# An antibody Fv against a Sphingobacteriaceae heavy-metal-associated domain

The surface covered by this binder ran from a helix, across several strands, to an acidic loop and the end of the target chain. It belonged to a heavy-metal-associated domain-containing protein from Sphingobacteriaceae.

Target sequence: MDVLIFKTSVATPGQASRLQPLLSALADIKQYTFDLEDCDRVLRIVSSRIEPQTINHILRIAGFSCEELK

Starting antibody Fv: VH: EVQLVQSGAEVKKPGASVKVSCKASGYTFTYLSIHWVRQAPGQGLEWIGGIKEQKGYAFYRRKFQGRVTMTADTSTSTVYMELSSLRSEDTAVYYCARLDLKYLAFDYWGQGTLVTVSS VL: DVQVTQSPSSLSASVGDRVTITCRSSESGTGYNNNNSVSWYLHKPGKAPQLLIYETSNRASGVPDRFSGSGSGTDFTLTISSLQPEDFATYYCQQNHNSRQTFGQGTKVEIK

A model of the two together, with the target as the first chain:
Amino acid sequence: MDVLIFKTSVATPGQASRLQPLLSALADIKQYTFDLEDCDRVLRIVSSRIEPQTINHILRIAGFSCEELK
Amino acid sequence: EVQLVQSGAEVKKPGASVKVSCKASGYTFTYLSIHWVRQAPGQGLEWIGGIKEQKGYAFYRRKFQGRVTMTADTSTSTVYMELSSLRSEDTAVYYCARLDLKYLAFDYWGQGTLVTVSS
Amino acid sequence: DVQVTQSPSSLSASVGDRVTITCRSSESGTGYNNNNSVSWYLHKPGKAPQLLIYETSNRASGVPDRFSGSGSGTDFTLTISSLQPEDFATYYCQQNHNSRQTFGQGTKVEIK
Repeated sequence: MDVLIFKTSVATPGQASRLQPLLSALADIKQYTFDLEDCDRVLRIVSSRIEPQTINHILRIAGFSCEELK
Repeated sequence: EVQLVQSGAEVKKPGASVKVSCKASGYTFTYLSIHWVRQAPGQGLEWIGGIKEQKGYAFYRRKFQGRVTMTADTSTSTVYMELSSLRSEDTAVYYCARLDLKYLAFDYWGQGTLVTVSS
Repeated sequence: DVQVTQSPSSLSASVGDRVTITCRSSESGTGYNNNNSVSWYLHKPGKAPQLLIYETSNRASGVPDRFSGSGSGTDFTLTISSLQPEDFATYYCQQNHNSRQTFGQGTKVEIK
């Protein structure tokens, strides 16, 4: 399992809920966690083989910024 | 190796303030925050708040909002927690601990700092 | 705030016993995150807490195989399969929620 960390613009429960169906559709994601109080509004992804670019694409399509933190 | 080293024990009177330091060494990752957790005599662990060291961004348990300030000095890799308007119920051992987002858990802890508030 | 309740508050056990400690969260998780998880810590007087289990079931480095974690939703369990003399301590579960941390009240494991 790999852990991927992203800085995002997702700031509210409603925004995070809008992303839930998209993230839940990806079988390789075991866990995703939005931290809406974090100054970087972190999204934490635990997965077997998801490429960071896949997460970037999903968030951008939904209208949010997304940058992997290294 | 990762280490968190805290300042020494403090004895304070009610109404005073205390400032405890936590010097971090042995890590280079950017996903980390330093949190403060205390344990009063006969009590469990109580989370106080945390700070993202590199951002200087602090967040506090609502119970402590207005009495606690957390700051970071990145040049010395040191985090500080200041608690004001001390009462006897603030007597506790204060720990700093590192939260690593890879684990979403406190993987390293400081040795603890006893703060005693007495008349 | 999320509340986390451990059960039992204390227990007496003998070396070799199987010990089970439960942790219950007041929230089953958020509607926008897909799971709820806890970490477990061991704490002895005069020492800093020590991480045992993270993300519900993963043993931290150097933690013996007799420690295991499980659970989902609001209910989580720490199991010690065969209690050793060094395992007499207080155990805490901890939950992260939006950068905020909540500890259970603790479970003291004492020698019988």

All structures and binding effects described here were computed, not measured in a laboratory. Numbering is sequential along each chain and follows no antibody scheme. Each design was made from the working design, the best so far, and compared with it.

## Strands and the target's tail

With light-chain N to Y at position 35, the complex was predicted to form about as readily, so the starting sequence remained the working design. The ring lay against target Q31 without asparagine's hydrogen bond, suggesting that this bond was dispensable.

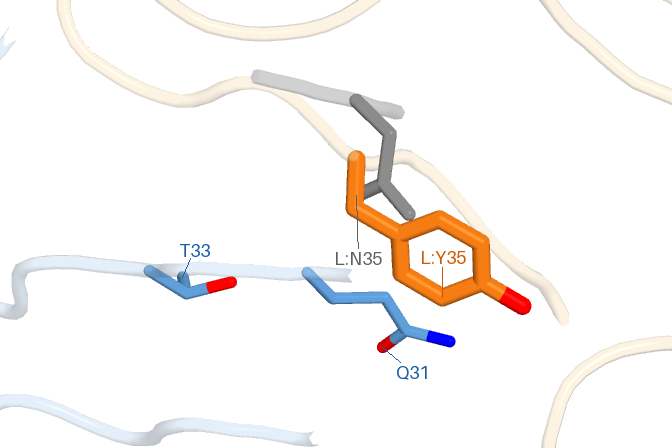
Light-chain N to Y at position 35 beside target Q31 and T33, with the old side chain gray, the new orange and target residues blue. In every panel, a dashed line is a polar contact in that particular model; a bond that most other predictions lack is treated as absent in the text.

Heavy-chain Y to D at position 31 sank predicted affinity below the working design's. Tyrosine had rested on target L69 and K70, whereas aspartate only grazed K70. A complementary charge apparently could not replace the ring's broad surface.

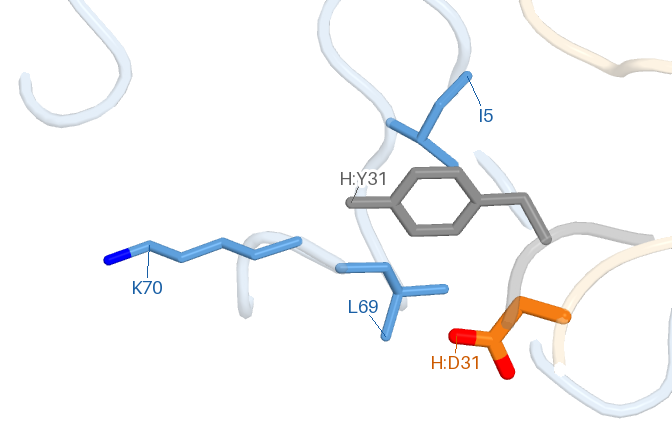
Heavy-chain Y to D at position 31, with target I5, L69 and K70.

The modelled complex bearing light-chain N to T at position 35 was about as tight as the working design's, and the edit was left behind. Like tyrosine, threonine touched target Q31 but gave up the hydrogen bond.

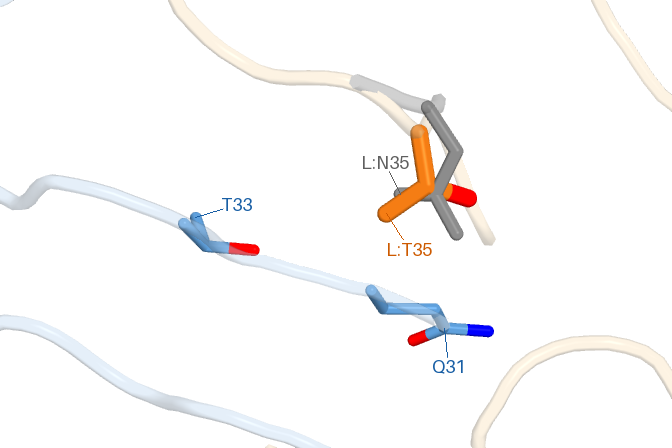
Light-chain N to T at position 35, near target Q31 and T33.

Heavy-chain L to F at position 104 with light-chain N to D at position 34 was dropped for weaker predicted binding. Phenylalanine kept leucine's contact with target R44 and reached T33. Aspartate retained a hydrogen bond to the target backbone at Y32 but lost the one at K30, plausibly because it lacks asparagine's donor group. Either edit could have been responsible.

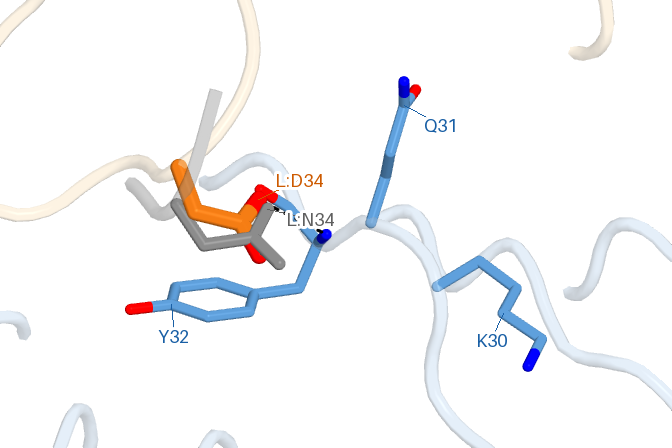
Light-chain N to D at position 34, alongside target K30, Q31 and Y32.

Heavy-chain L to D at position 101 reduced computed affinity. Its backbone still bonded to target R44, but the packing against target I5 and V42 disappeared. That hydrophobic patch was probably a poor home for a carboxylate.

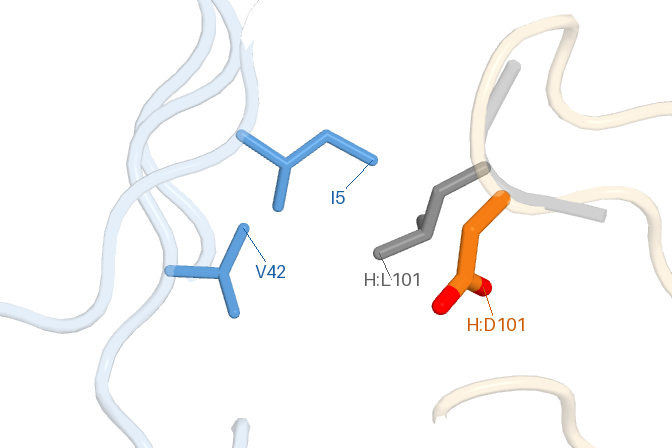
Heavy-chain L to D at position 101, with target I5 and V42.

After heavy-chain F to Q at position 29, the complex was expected to form more readily, and this became the working design. Phenylalanine had made no consistent target contact, and glutamine merely brushed target K70. Elsewhere, heavy-chain K102 gained packing and a hydrogen bond to the backbone at target V3, while heavy-chain K52 lost contact with target C39. The benefit may therefore have been indirect.

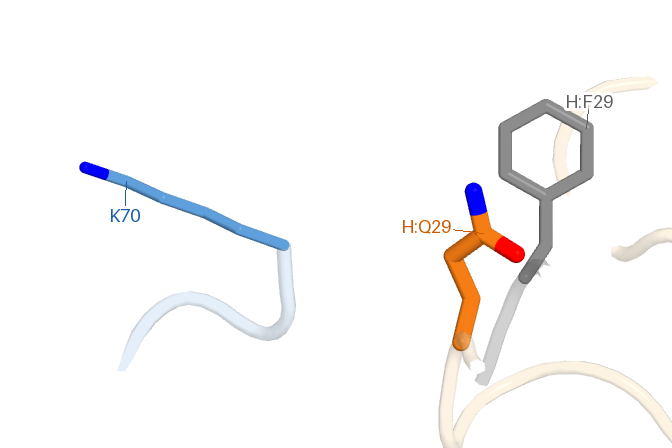
Heavy-chain F to Q at position 29, beside target K70.

## Acidic loop, helix and rim

Heavy-chain Y to F at position 57 with heavy-chain L to N at position 104 raised predicted affinity, and both were carried forward. Phenylalanine stayed against target C39 but lacked the hydroxyl that had bonded to the target's E37 backbone. Asparagine scarcely reached target R44, where leucine had packed. These losses did not explain the improvement.

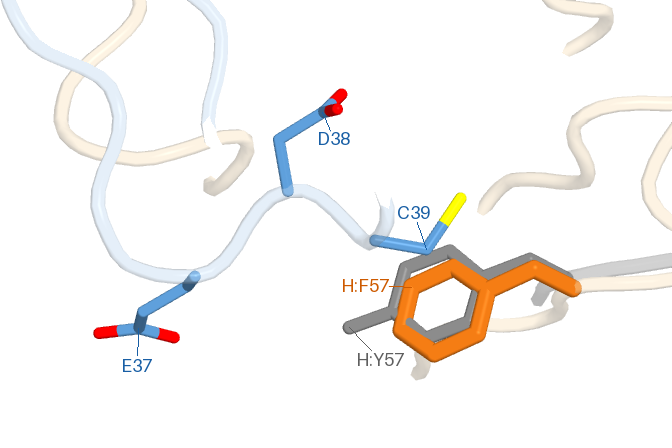
Heavy-chain Y to F at position 57, near target E37, D38 and C39.

With light-chain G to D at position 31 and Y to A at position 32, the modelled complex was looser. Position 31 exchanged a faint contact with target Q20 for one with S17. Tyrosine had nestled among target P13, A16, F34 and L36, a hydrophobic patch that alanine was probably too small to cover. Hydrogen bonds from light-chain N34 and N98 to the target backbone also lapsed, although neither edit was tested alone.

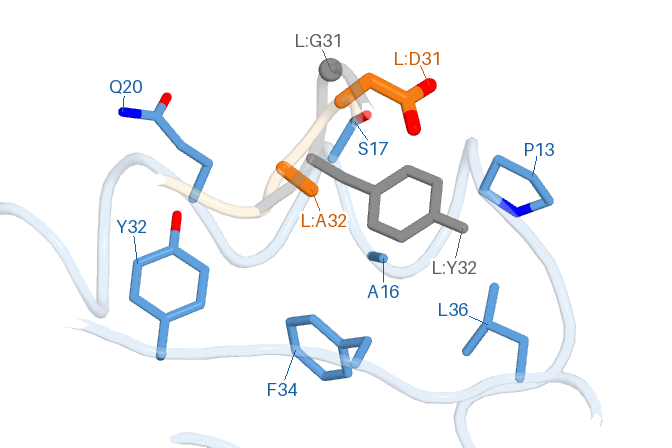
Light-chain G to D at position 31 and Y to A at position 32, among target P13, A16, S17, Q20, F34 and L36.

Heavy-chain T to M at position 30 with light-chain S to N at position 37 was a keeper, predicted to bind better. Threonine had only skimmed target D40 and L69; methionine lay against L69, and its backbone bonded to that of target K70. Asparagine hydrogen-bonded to target Q31, where serine had made no lasting contact. Longer reach may have helped at either site, and both edits entered the working design.

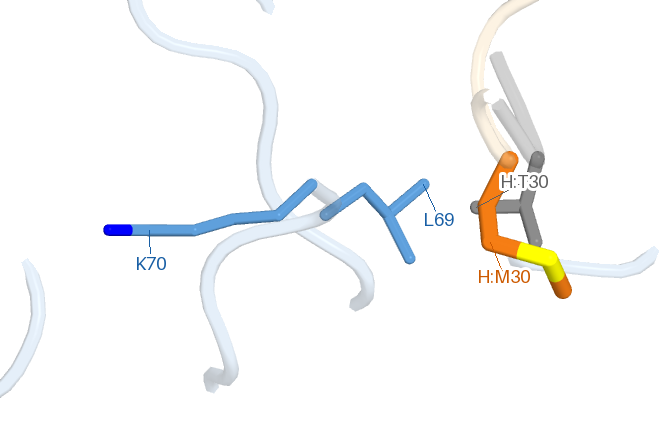
Heavy-chain T to M at position 30, beside target L69 and K70.

Light-chain Y to S at position 32 lowered predicted affinity. Serine touched target Y32 instead of the patch formed by P13, A16, F34 and L36, and light-chain N33 and N34 lost bonds to the target backbone. This single edit suggested that the ring both covered the patch and positioned its own loop.

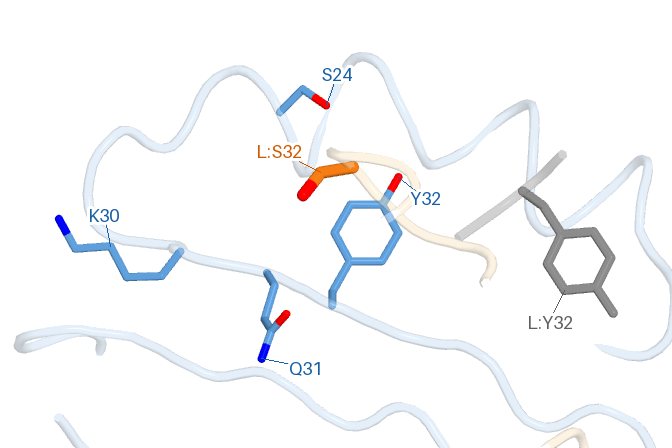
Light-chain Y to S at position 32, with the old binder overlaid on the new pose near target S24, K30, Q31 and Y32.

Given heavy-chain K to N at position 52 and K to Y at position 55, the complex was predicted to form far less readily. Both lysines had made salt bridges to target D40, and heavy-chain K52 also to target D38. The replacements still touched target C39, and tyrosine hydrogen-bonded to D40. Neither this bond nor removing a like charge near target K7 appeared to make up for the lost charge pairing.

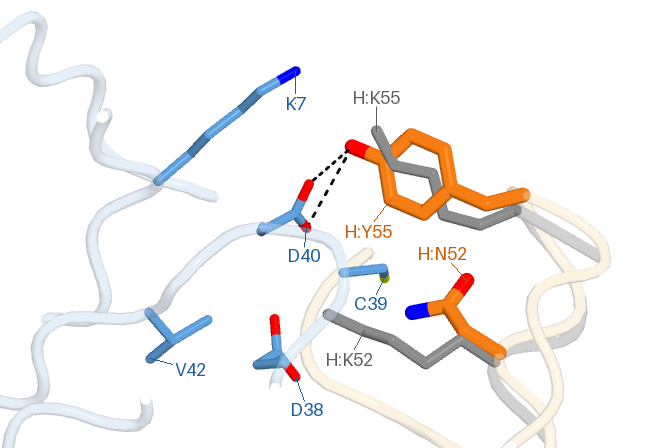
Heavy-chain K to N at position 52 and K to Y at position 55, with target K7, D38, C39, D40 and V42.

## Exposed backbone and neighbouring loops

Heavy-chain Y to H at position 103 with light-chain N to L at position 33 put computed affinity below the working design's. Position 103 remained at the fringe of target R44. Leucine lost asparagine's packing against target T33 and its hydrogen bond to the F34 backbone, while light-chain N34 also lost its bonds to the target backbone. The light-chain edit seemed the likelier cause, though it was not isolated.

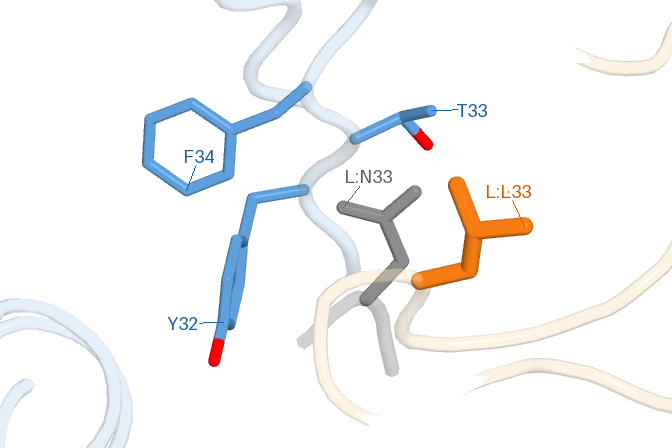
Light-chain N to L at position 33, alongside target Y32, T33 and F34.

The complex carrying light-chain N to F at position 33 and N to V at position 34 was predicted to be looser. Phenylalanine occupied the target's helix-side patch, displacing light-chain Y32 from target P13 and A16, and valine hardly reached target T33. The pair apparently surrendered the asparagines' bonds to the target backbone for a patch that was already covered.

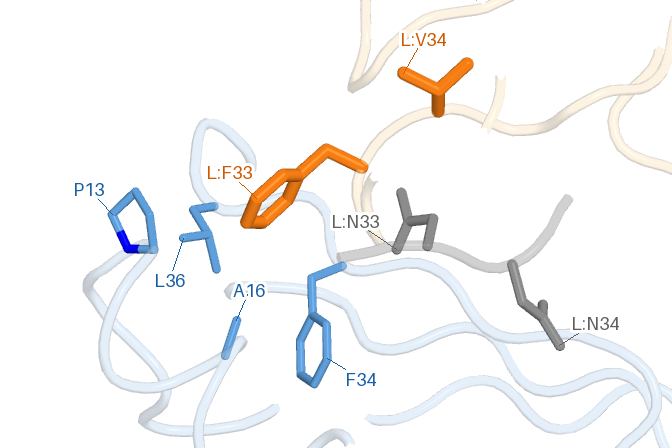
Light-chain N to F at position 33 and N to V at position 34, with the old binder overlaid on the new pose near target P13, A16, F34 and L36.

Heavy-chain Q to F at position 29 with heavy-chain Y to K at position 103 brought no clear predicted gain or loss and was not adopted. Phenylalanine rested on target K70, as glutamine by then did, and lysine, like tyrosine, only grazed target R44. Glutamine may no longer have mattered, or the edits may have offset each other.

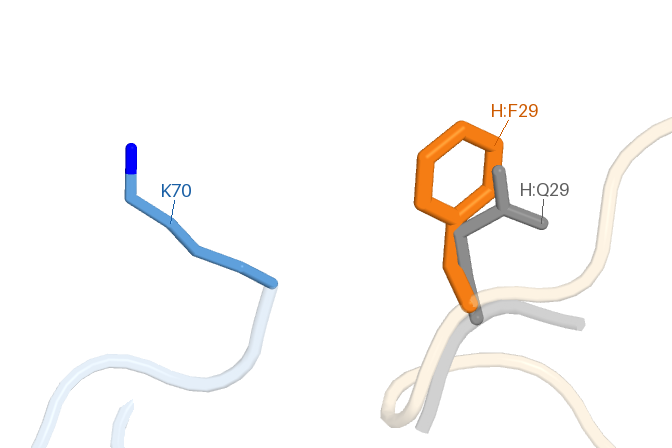
Heavy-chain Q to F at position 29, beside target K70.

Heavy-chain F to Y at position 57 and N to Y at position 104 together reduced modelled affinity. The restored tyrosine touched target C39 without recovering its earlier hydrogen bond. The ring at 104 added packing against target T33 and R44, but heavy-chain Y31, K52 and K102 lost contacts, perhaps because the binder shifted.

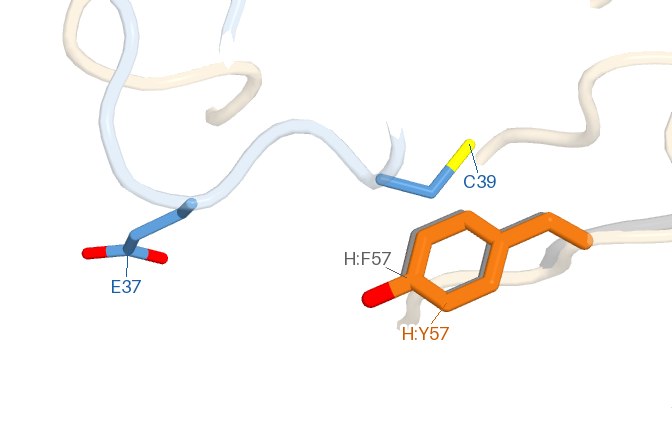
Heavy-chain F to Y at position 57, near target E37 and C39.

With light-chain N to M at position 33 and S to H at position 99, the complex was expected to form less readily. Methionine stayed against target T33 but lost the bond to the F34 backbone. Histidine kept a side-chain bond to target D35 and touched E37, yet lost the bond serine's backbone had made to D35. Either loss could have mattered.

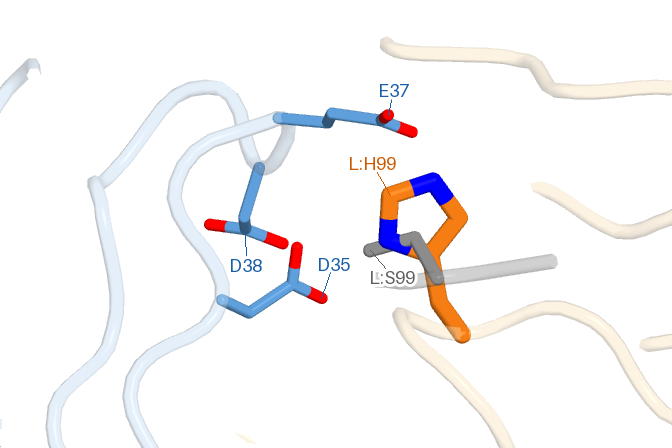
Light-chain S to H at position 99, with target D35, E37 and D38.

Heavy-chain K to P at position 52 sent predicted affinity far below the working design's. Contact with target C39 survived, but the salt bridges to D38 and D40 vanished, and heavy-chain K55 came away from target C39. Lost charge would fit both replacements tried here, though proline may also have distorted the loop.

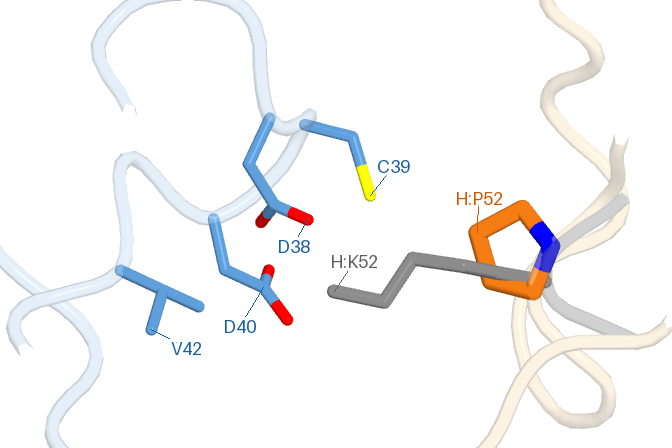
Heavy-chain K to P at position 52, among target D38, C39, D40 and V42.

## The whole interface

The best design combined heavy-chain F to Q at position 29, T to M at position 30, Y to F at position 57 and L to N at position 104 with light-chain S to N at position 37. It was predicted to bind far better than the start, with a confidently modelled interface.

Final sequence: VH: EVQLVQSGAEVKKPGASVKVSCKASGYTQMYLSIHWVRQAPGQGLEWIGGIKEQKGFAFYRRKFQGRVTMTADTSTSTVYMELSSLRSEDTAVYYCARLDLKYNAFDYWGQGTLVTVSS VL: DVQVTQSPSSLSASVGDRVTITCRSSESGTGYNNNNNVSWYLHKPGKAPQLLIYETSNRASGVPDRFSGSGSGTDFTLTISSLQPEDFATYYCQQNHNSRQTFGQGTKVEIK

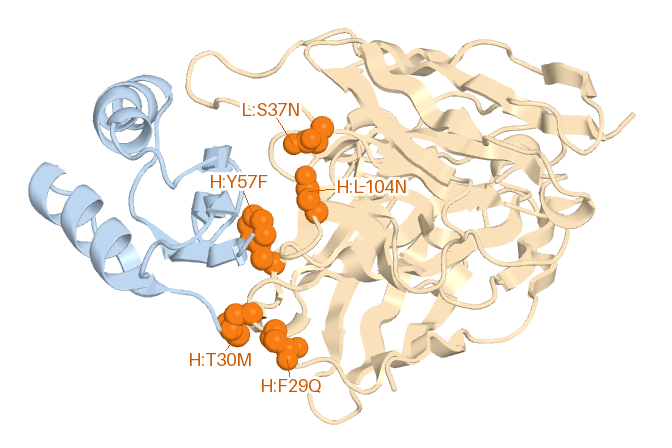
The final complex, with the target pale blue, the binder pale orange and side chains that differ from the start as orange spheres.

The predictions favored positive charge facing target D38 and D40, supplied by heavy-chain K52 and K55, with the clearer evidence for K52. They also favored hydrophobic cover: light-chain Y32 beside the helix, heavy-chain L101 over target I5 and V42, and heavy-chain Y31 against the tail. Along the target backbone from K30 to F34, they preferred hydrogen-bonding amides at light-chain positions 33 and 34.

Heavy-chain M30 with light-chain N37, and heavy-chain F57 with N104, were supported only as pairs, while light-chain position 35 tolerated both replacements tried. The models argued against removing the lysines at the acidic loop, putting small or acidic residues in place of the hydrophobic anchors, and making the backbone-binding asparagines hydrophobic. Aromatic rings at heavy-chain position 104 added contact, but appeared only in paired edits with weaker predicted binding.